The target is the UPF0102 protein Sden_0272 from Shewanella denitrificans: MTTGQEAEQLARTYLEKQGLEYVAHNVRYPFGELDLVMRHQDFWVFVEVKFRTNTQFGGALQAIRPKQIQRIRKAANHYLQLNKINAPCRFDVLAIDGLQINWLQGCF

The starting binder is a nanobody, numbered sequentially along its chain: QVQLVESGGGLVQAGGSLRLSCAASGSISSMFFVGWYRQAPGKQRELVAAIFRSGSIIYADSVKGRFTLSRDNAKNTVYLQMNSLKPEDTAVYYCNVIDLEVYWGQGTQVTVSS

The site spans a target helix from Thr3 to Lys17, strand residues including Phe51, Ile96, Gln100 and Ile101, and loops carrying Thr53 and Gly98. The nanobody meets it with all three CDRs and part of its framework. Every structure and ranking here comes from prediction, with nothing measured. Each variant makes swaps in the incumbent, the best binder so far, and is compared with it.

## Variant 1: position 98

Ile98Val, in CDR3, ranks far lower. The isoleucine rests against target Ile96, while the variant cannot be placed reliably. Losing a methyl may loosen that packing in this background, though it hardly explains so large a drop.

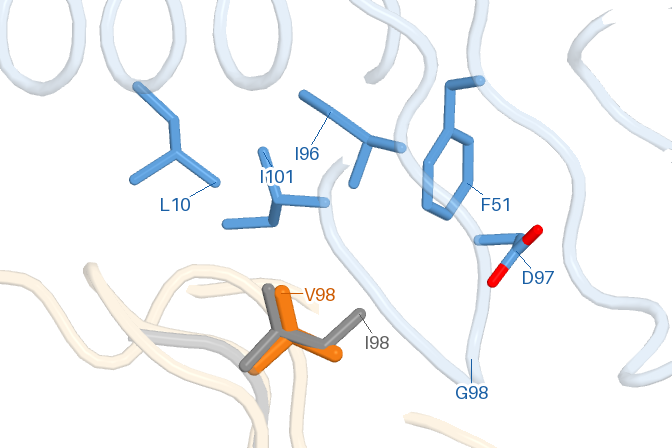
Ile98Val near target Ile96 and Gly98, with the old side chain gray, the new one orange and target residues blue. The close-ups each come from a single predicted structure, whose polar contacts are dashed; the text goes by what most predictions agree on, which may be fewer bonds.

## Variant 2: position 32

Phe32Lys, in CDR1, is far inferior by the score. The ring lies against target Glu6, Ala7, Leu10 and Phe51; with lysine, no dependable complex emerges. This largely nonpolar patch probably accommodates a charge poorly, even with Glu6 nearby.

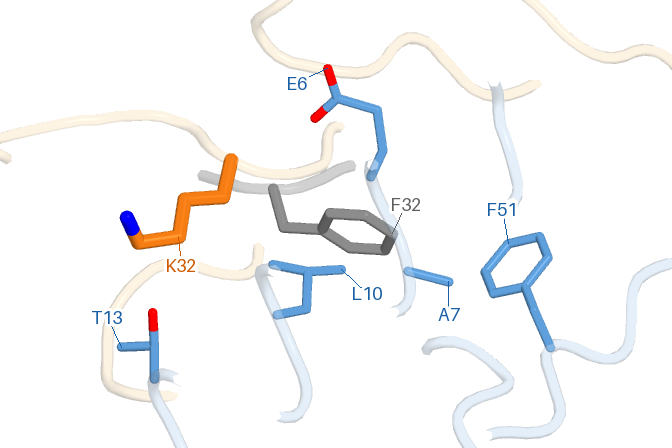
Phe32Lys with target Glu6, Ala7, Leu10 and Phe51.

## Variant 3: position 58

Ile58Glu, in CDR2, ranks higher and becomes the incumbent. The isoleucine grazes target Thr53, and the glutamate grazes target Thr3. Elsewhere, binder Ser54 gains a backbone hydrogen bond to target Glu6, binder Leu100 reaches target Leu10, and binder Ile98 moves from target Ile96 to Gly98. The benefit may come from this resettling.

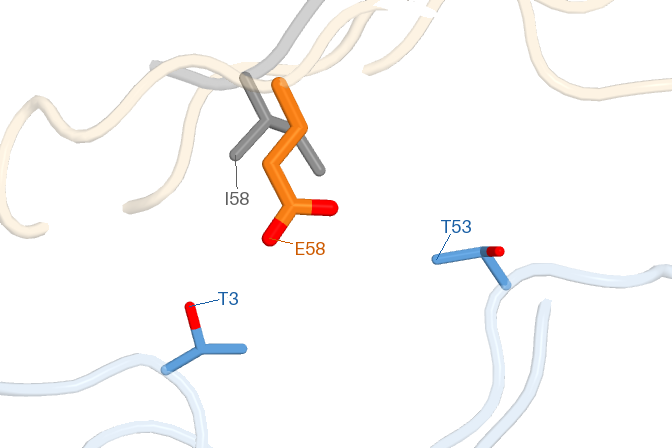
Ile58Glu beside target Thr3 and Thr53.

## Variant 4: position 53

With Arg53Tyr in CDR2, the design ranks far lower. The arginine only brushes target Glu6 and Gln9, yet its replacement leaves the binding mode uncertain. A positive charge near Glu6 may matter more than such light contact suggests.

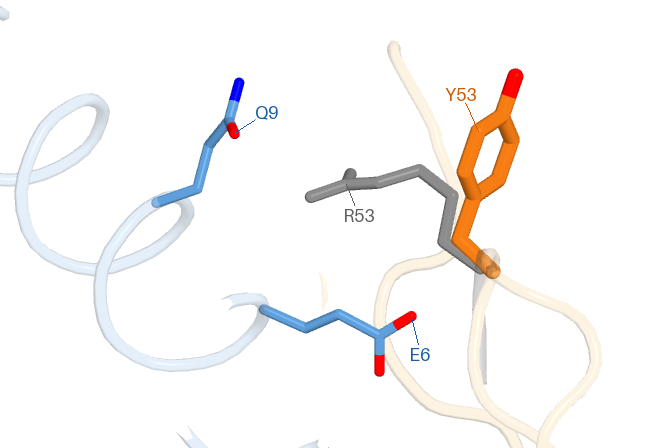
Arg53Tyr beside target Glu6 and Gln9.

## Variant 5: positions 33, 52, 54 and 102

Phe33Trp, Phe52Tyr, Ser54Thr and Val102Pro together are far inferior by the score. In the incumbent, both phenylalanines touch target Phe51, the serine hydrogen-bonds to target Glu6, and the valine lies along target Gly98 to Gln100. The variant finds no convincing fit. Larger rings could crowd the interface and proline could distort CDR3, but the effects cannot be separated.

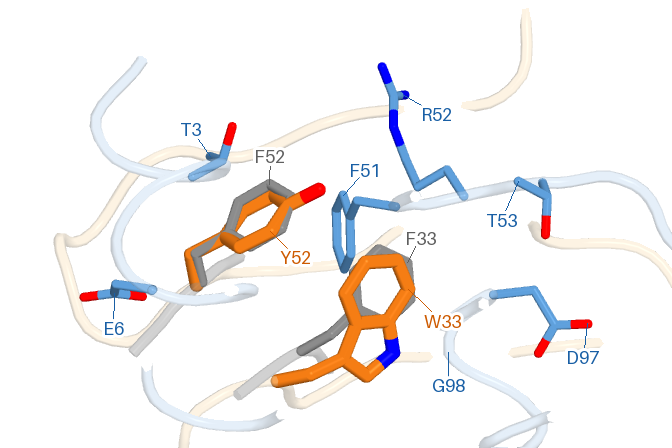
Phe52Tyr and Phe33Trp near target Thr3, Phe51 and Thr53.

## Variant 6: position 33

Phe33Met, in CDR1, is superior by the score and is carried forward. The ring presses on target Phe51 and Thr53, which methionine only skims. Binder Arg45 gains a backbone hydrogen bond to target Thr55. Meanwhile, binder Gln44 loses its hydrogen bond to target Gln56, binder Ser54 loses one to target Glu6, and binder Val102 leaves target Gly98. A flexible side chain may ease the fit, but the contacts do not account for the gain.

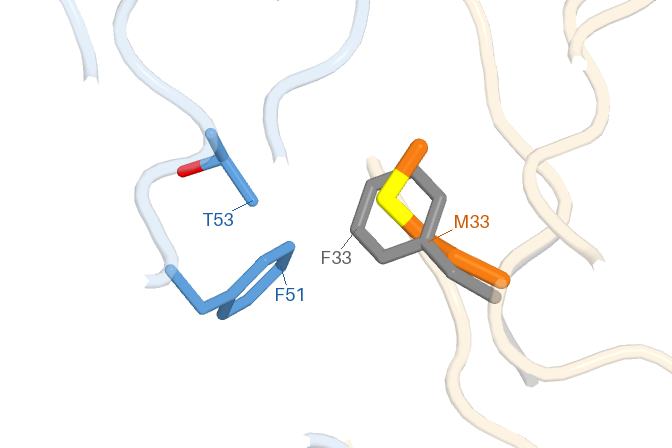
Phe33Met against target Phe51 and Thr53.

## Variant 7: position 102

Val102Met, in CDR3, ranks lower. Methionine keeps the valine's contacts with target Leu99 and Gln100 and extends to Ile101. Extra reach evidently does not help, perhaps because a compact, branched residue sits better along this strand.

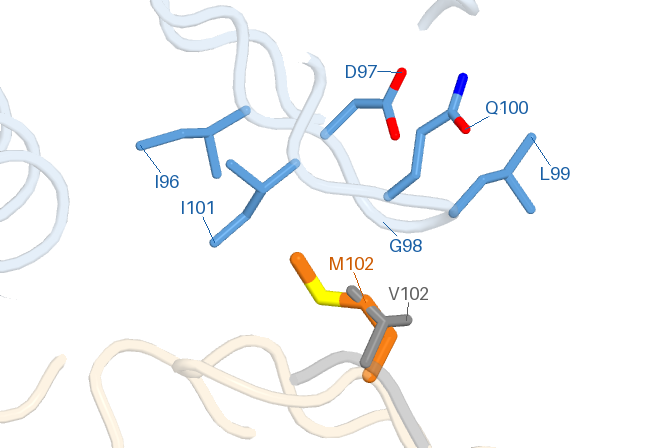
Val102Met along target Leu99, Gln100 and Ile101.

## Variant 8: positions 32, 53, 58 and 100

Combining Phe32Lys, Arg53Asp, Glu58Arg and Leu100Phe gives a far lower rank. The modelled complex is unreliable. The swaps remove the ring at 32, a salt bridge that binder Arg53 now makes with target Glu6, and a leucine lying on target Leu10, Thr13, Tyr14 and Lys17. Phe32Lys was already very costly alone, so little can be concluded about the others.

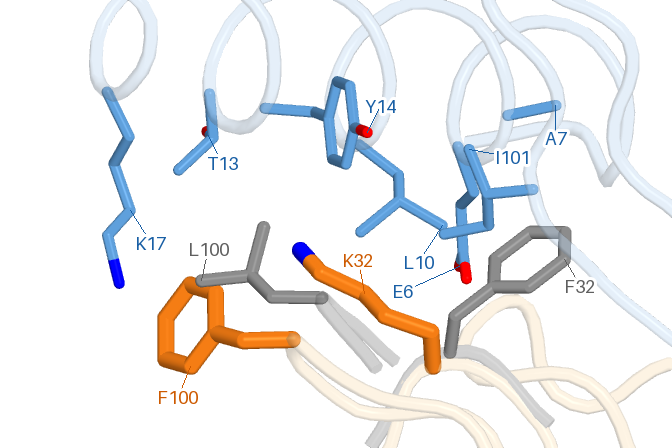
Phe32Lys and Leu100Phe, overlaid on the earlier design's pose, near target Glu6, Leu10, Tyr14 and Lys17.

## Variant 9: positions 31, 52, 98 and 99

Met31Phe, Phe52Leu, Ile98Val and Asp99Ser together rank higher, and the incumbent takes all four. Their own contacts hardly change: binder position 31 makes no lasting contact, 52 stays on target Thr3 and Phe51, 98 stays on target Gly98, and 99 still skims target Leu10 and Ile101.

Around them, binder Phe32 gains target Ile96, binder Met33 settles onto target Phe51, and binder Tyr37 shifts from target Thr55 to Gly98. Binder Arg45 loses its bond to target Thr55. Closer central packing may explain the gain, though no swap can be credited individually. Ile98Val, so costly alone in the starting design, is tolerated in this setting.

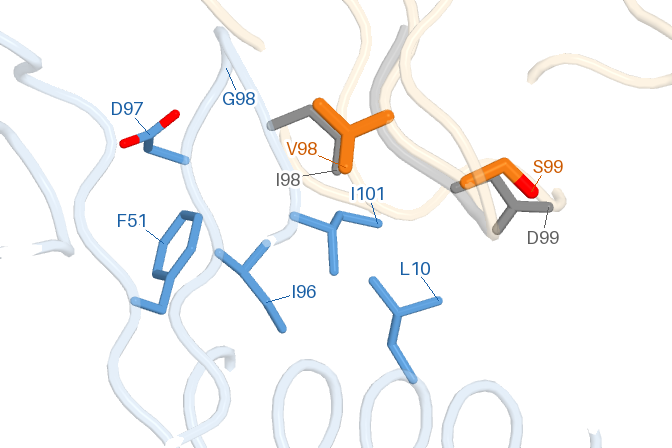
Ile98Val and Asp99Ser near target Leu10, Gly98 and Ile101.

## Variant 10: position 52

Leu52Thr, in CDR2, ranks about level, so leucine stays. Threonine gives up target Phe51 but keeps target Thr3 and hydrogen-bonds to it, while binder Phe32 also reaches Thr3. The polar gain plausibly offsets the lost packing.

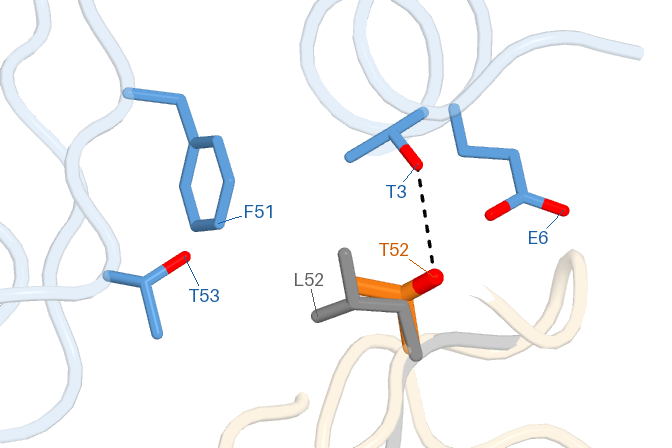
Leu52Thr between target Thr3 and Phe51.

## Variant 11: position 56

Ser56Gly, also in CDR2, leaves the rank essentially unchanged and is not kept. The serine just reaches target Thr3, and glycine makes no persistent contact. This peripheral side chain seems to contribute little.

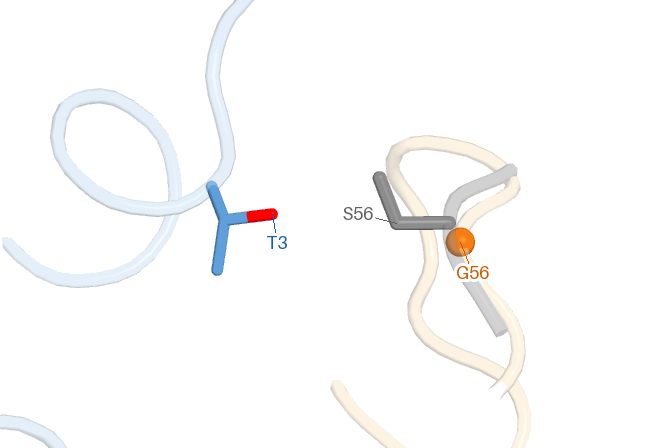
Ser56Gly near target Thr3.

## Variant 12: positions 52, 56, 96 and 99

The set Leu52Lys, Ser56Asp, Asn96Leu and Ser99Asn is far inferior by the score. No trustworthy arrangement results. Both serines are marginal contacts, but lysine puts a charge where leucine met target Phe51, and leucine at 96 cannot reproduce the asparagine's hydrogen bond to the backbone of target Gly98. Either could contribute.

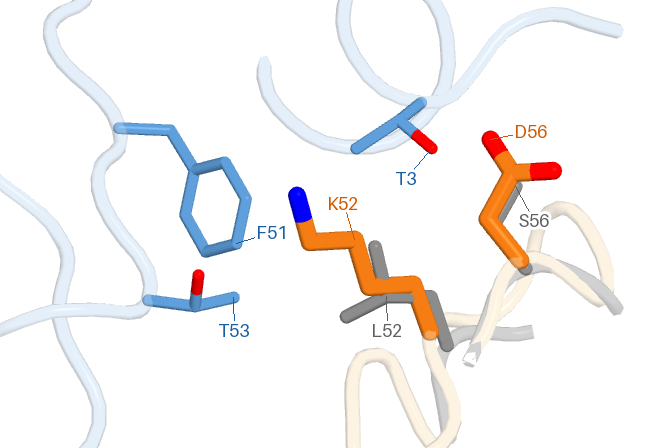
Leu52Lys and Ser56Asp, overlaid on the earlier design's pose, near target Thr3, Phe51 and Thr53.

## Variant 13: positions 32, 53, 96 and 102

Phe32Glu, Arg53Ser, Asn96Tyr and Val102Ile jointly rank far lower. The variant has no well-defined placement. It brings an acid to the nonpolar patch beside target Glu6, removes the arginine that pairs with Glu6, and replaces the asparagine bonded to target Gly98. Any cost of the milder swap at 102 is hidden among these.

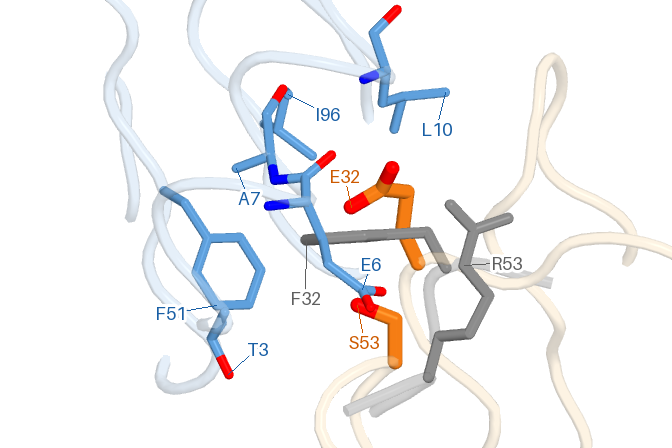
Phe32Glu and Arg53Ser, overlaid on the earlier design's pose, near target Glu6, Leu10 and Phe51.

## Variant 14: position 53

On its own, Arg53Asp is far inferior by the score. Arginine both leans on target Glu6 and forms a salt bridge with it; with aspartate, the prediction settles on no clear complex. Repulsion is plausible, but neutral tyrosine also fared badly, pointing to the loss of arginine itself.

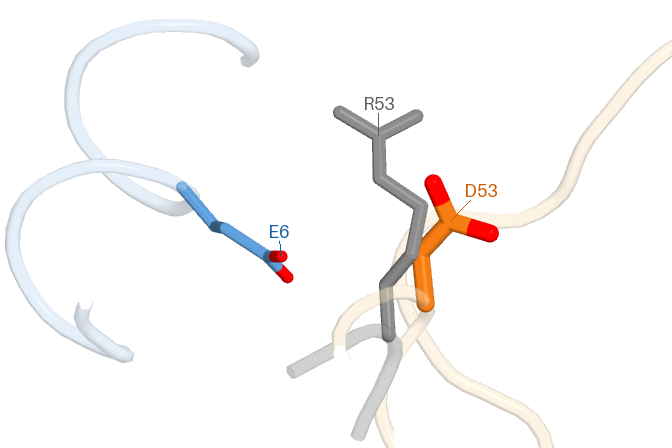
Arg53Asp opposite target Glu6.

## Variant 15: position 102

Val102Phe ranks far lower. The valine's fit against target Leu99 and Gln100 gives way to an uncertain placement. Together with the methionine result, this suggests little room for a larger side chain.

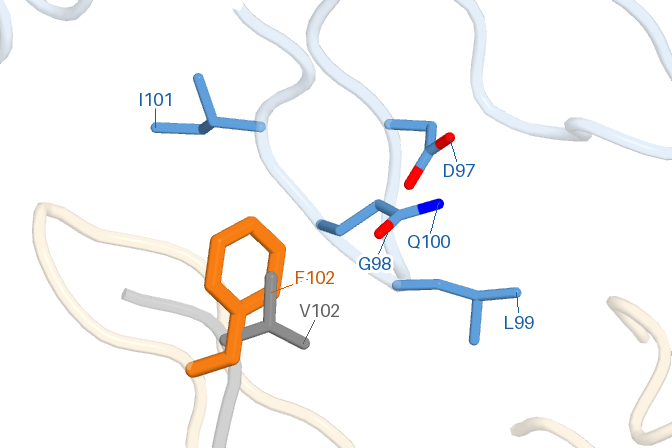
Val102Phe beside target Leu99 and Gln100.

## Variant 16: position 98

Val98Ser, in CDR3, proves far inferior by the score. Valine rests on target Gly98, whereas the serine variant cannot be positioned with confidence. Glycine leaves its backbone open to close packing, which a small polar residue probably cannot supply.

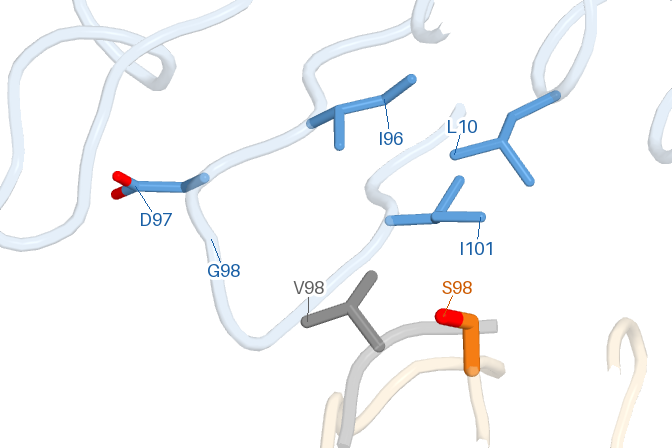
Val98Ser near target Ile96 and Gly98.

## Variant 17: position 32

Phe32Leu ranks lower. Leucine still meets target Glu6, Ala7, Leu10 and Phe51 but falls short of Ile96. Binder Leu52 picks up target Thr53, and binder Arg53 loses its salt bridge to target Glu6. The smaller hydrophobe appears to fill the patch incompletely.

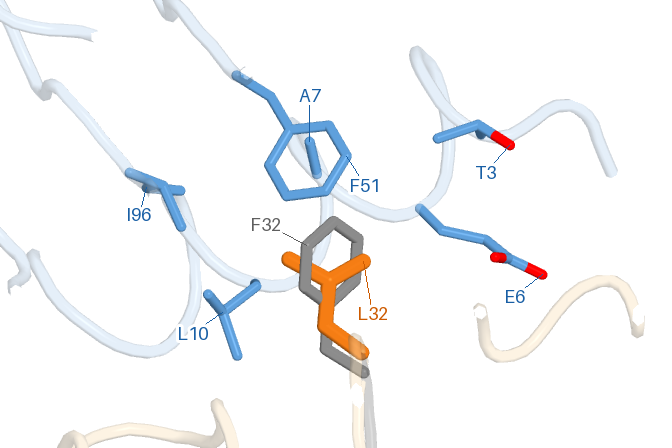
Phe32Leu among target Ala7, Leu10, Phe51 and Ile96.

## Variant 18: position 32

With Phe32Trp, the design is far inferior by the score. Phenylalanine spans the target helix, Phe51 and Ile96, but tryptophan yields no credible complex. The indole is probably too large for that space.

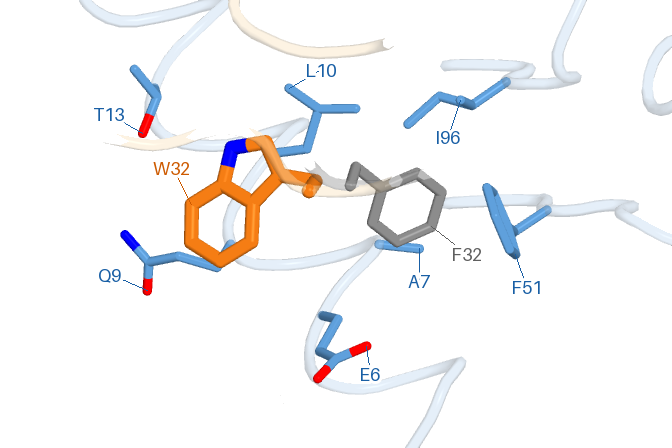
Phe32Trp among target Glu6, Leu10, Phe51 and Ile96.

## What the target wants

The best design overall is variant 9: QVQLVESGGGLVQAGGSLRLSCAASGSISSFFMVGWYRQAPGKQRELVAAILRSGSIEYADSVKGRFTLSRDNAKNTVYLQMNSLKPEDTAVYYCNVVSLEVYWGQGTQVTVSS

It carries Met31Phe, Phe33Met, Phe52Leu, Ile58Glu, Ile98Val and Asp99Ser. It ranks far higher than the start, although its predicted interface is only moderately confident.

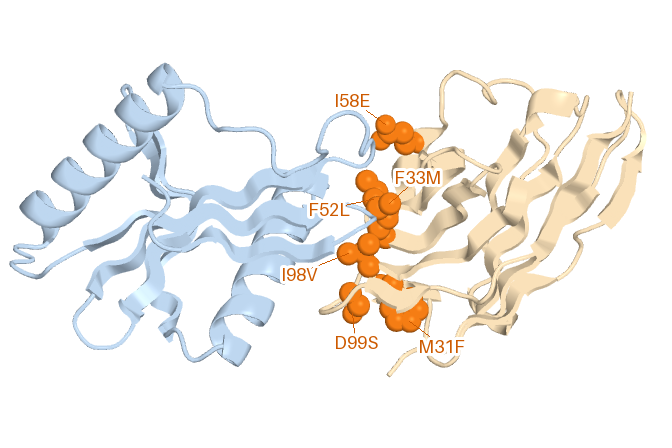
The final complex, with the target pale blue, the binder pale orange and side chains that differ from the start as orange spheres.

The predictions favor phenylalanine at binder position 32, in the patch formed by target Glu6, Ala7, Leu10, Phe51 and Ile96, and arginine at 53, paired with target Glu6. In CDR3 they favor a branched hydrophobe at 98 over target Gly98, with valine working only in the later background, and a compact valine at 102 against target Leu99 and Gln100.

Methionine is preferred to phenylalanine at binder position 33, and glutamate to isoleucine at 58, where it finally hydrogen-bonds to target Thr53. Position 52 accepts leucine or threonine, and 56 serine or glycine. Binder Leu100 lies along the target helix, while binder Tyr37 and Asn96 bond to the backbone of target Thr53 and Gly98 respectively; none was changed alone, so their importance is inferred from structure.

The predictions argue against charge or a change of size at binder position 32, losing the arginine at 53, serine at 98 and added bulk at 102.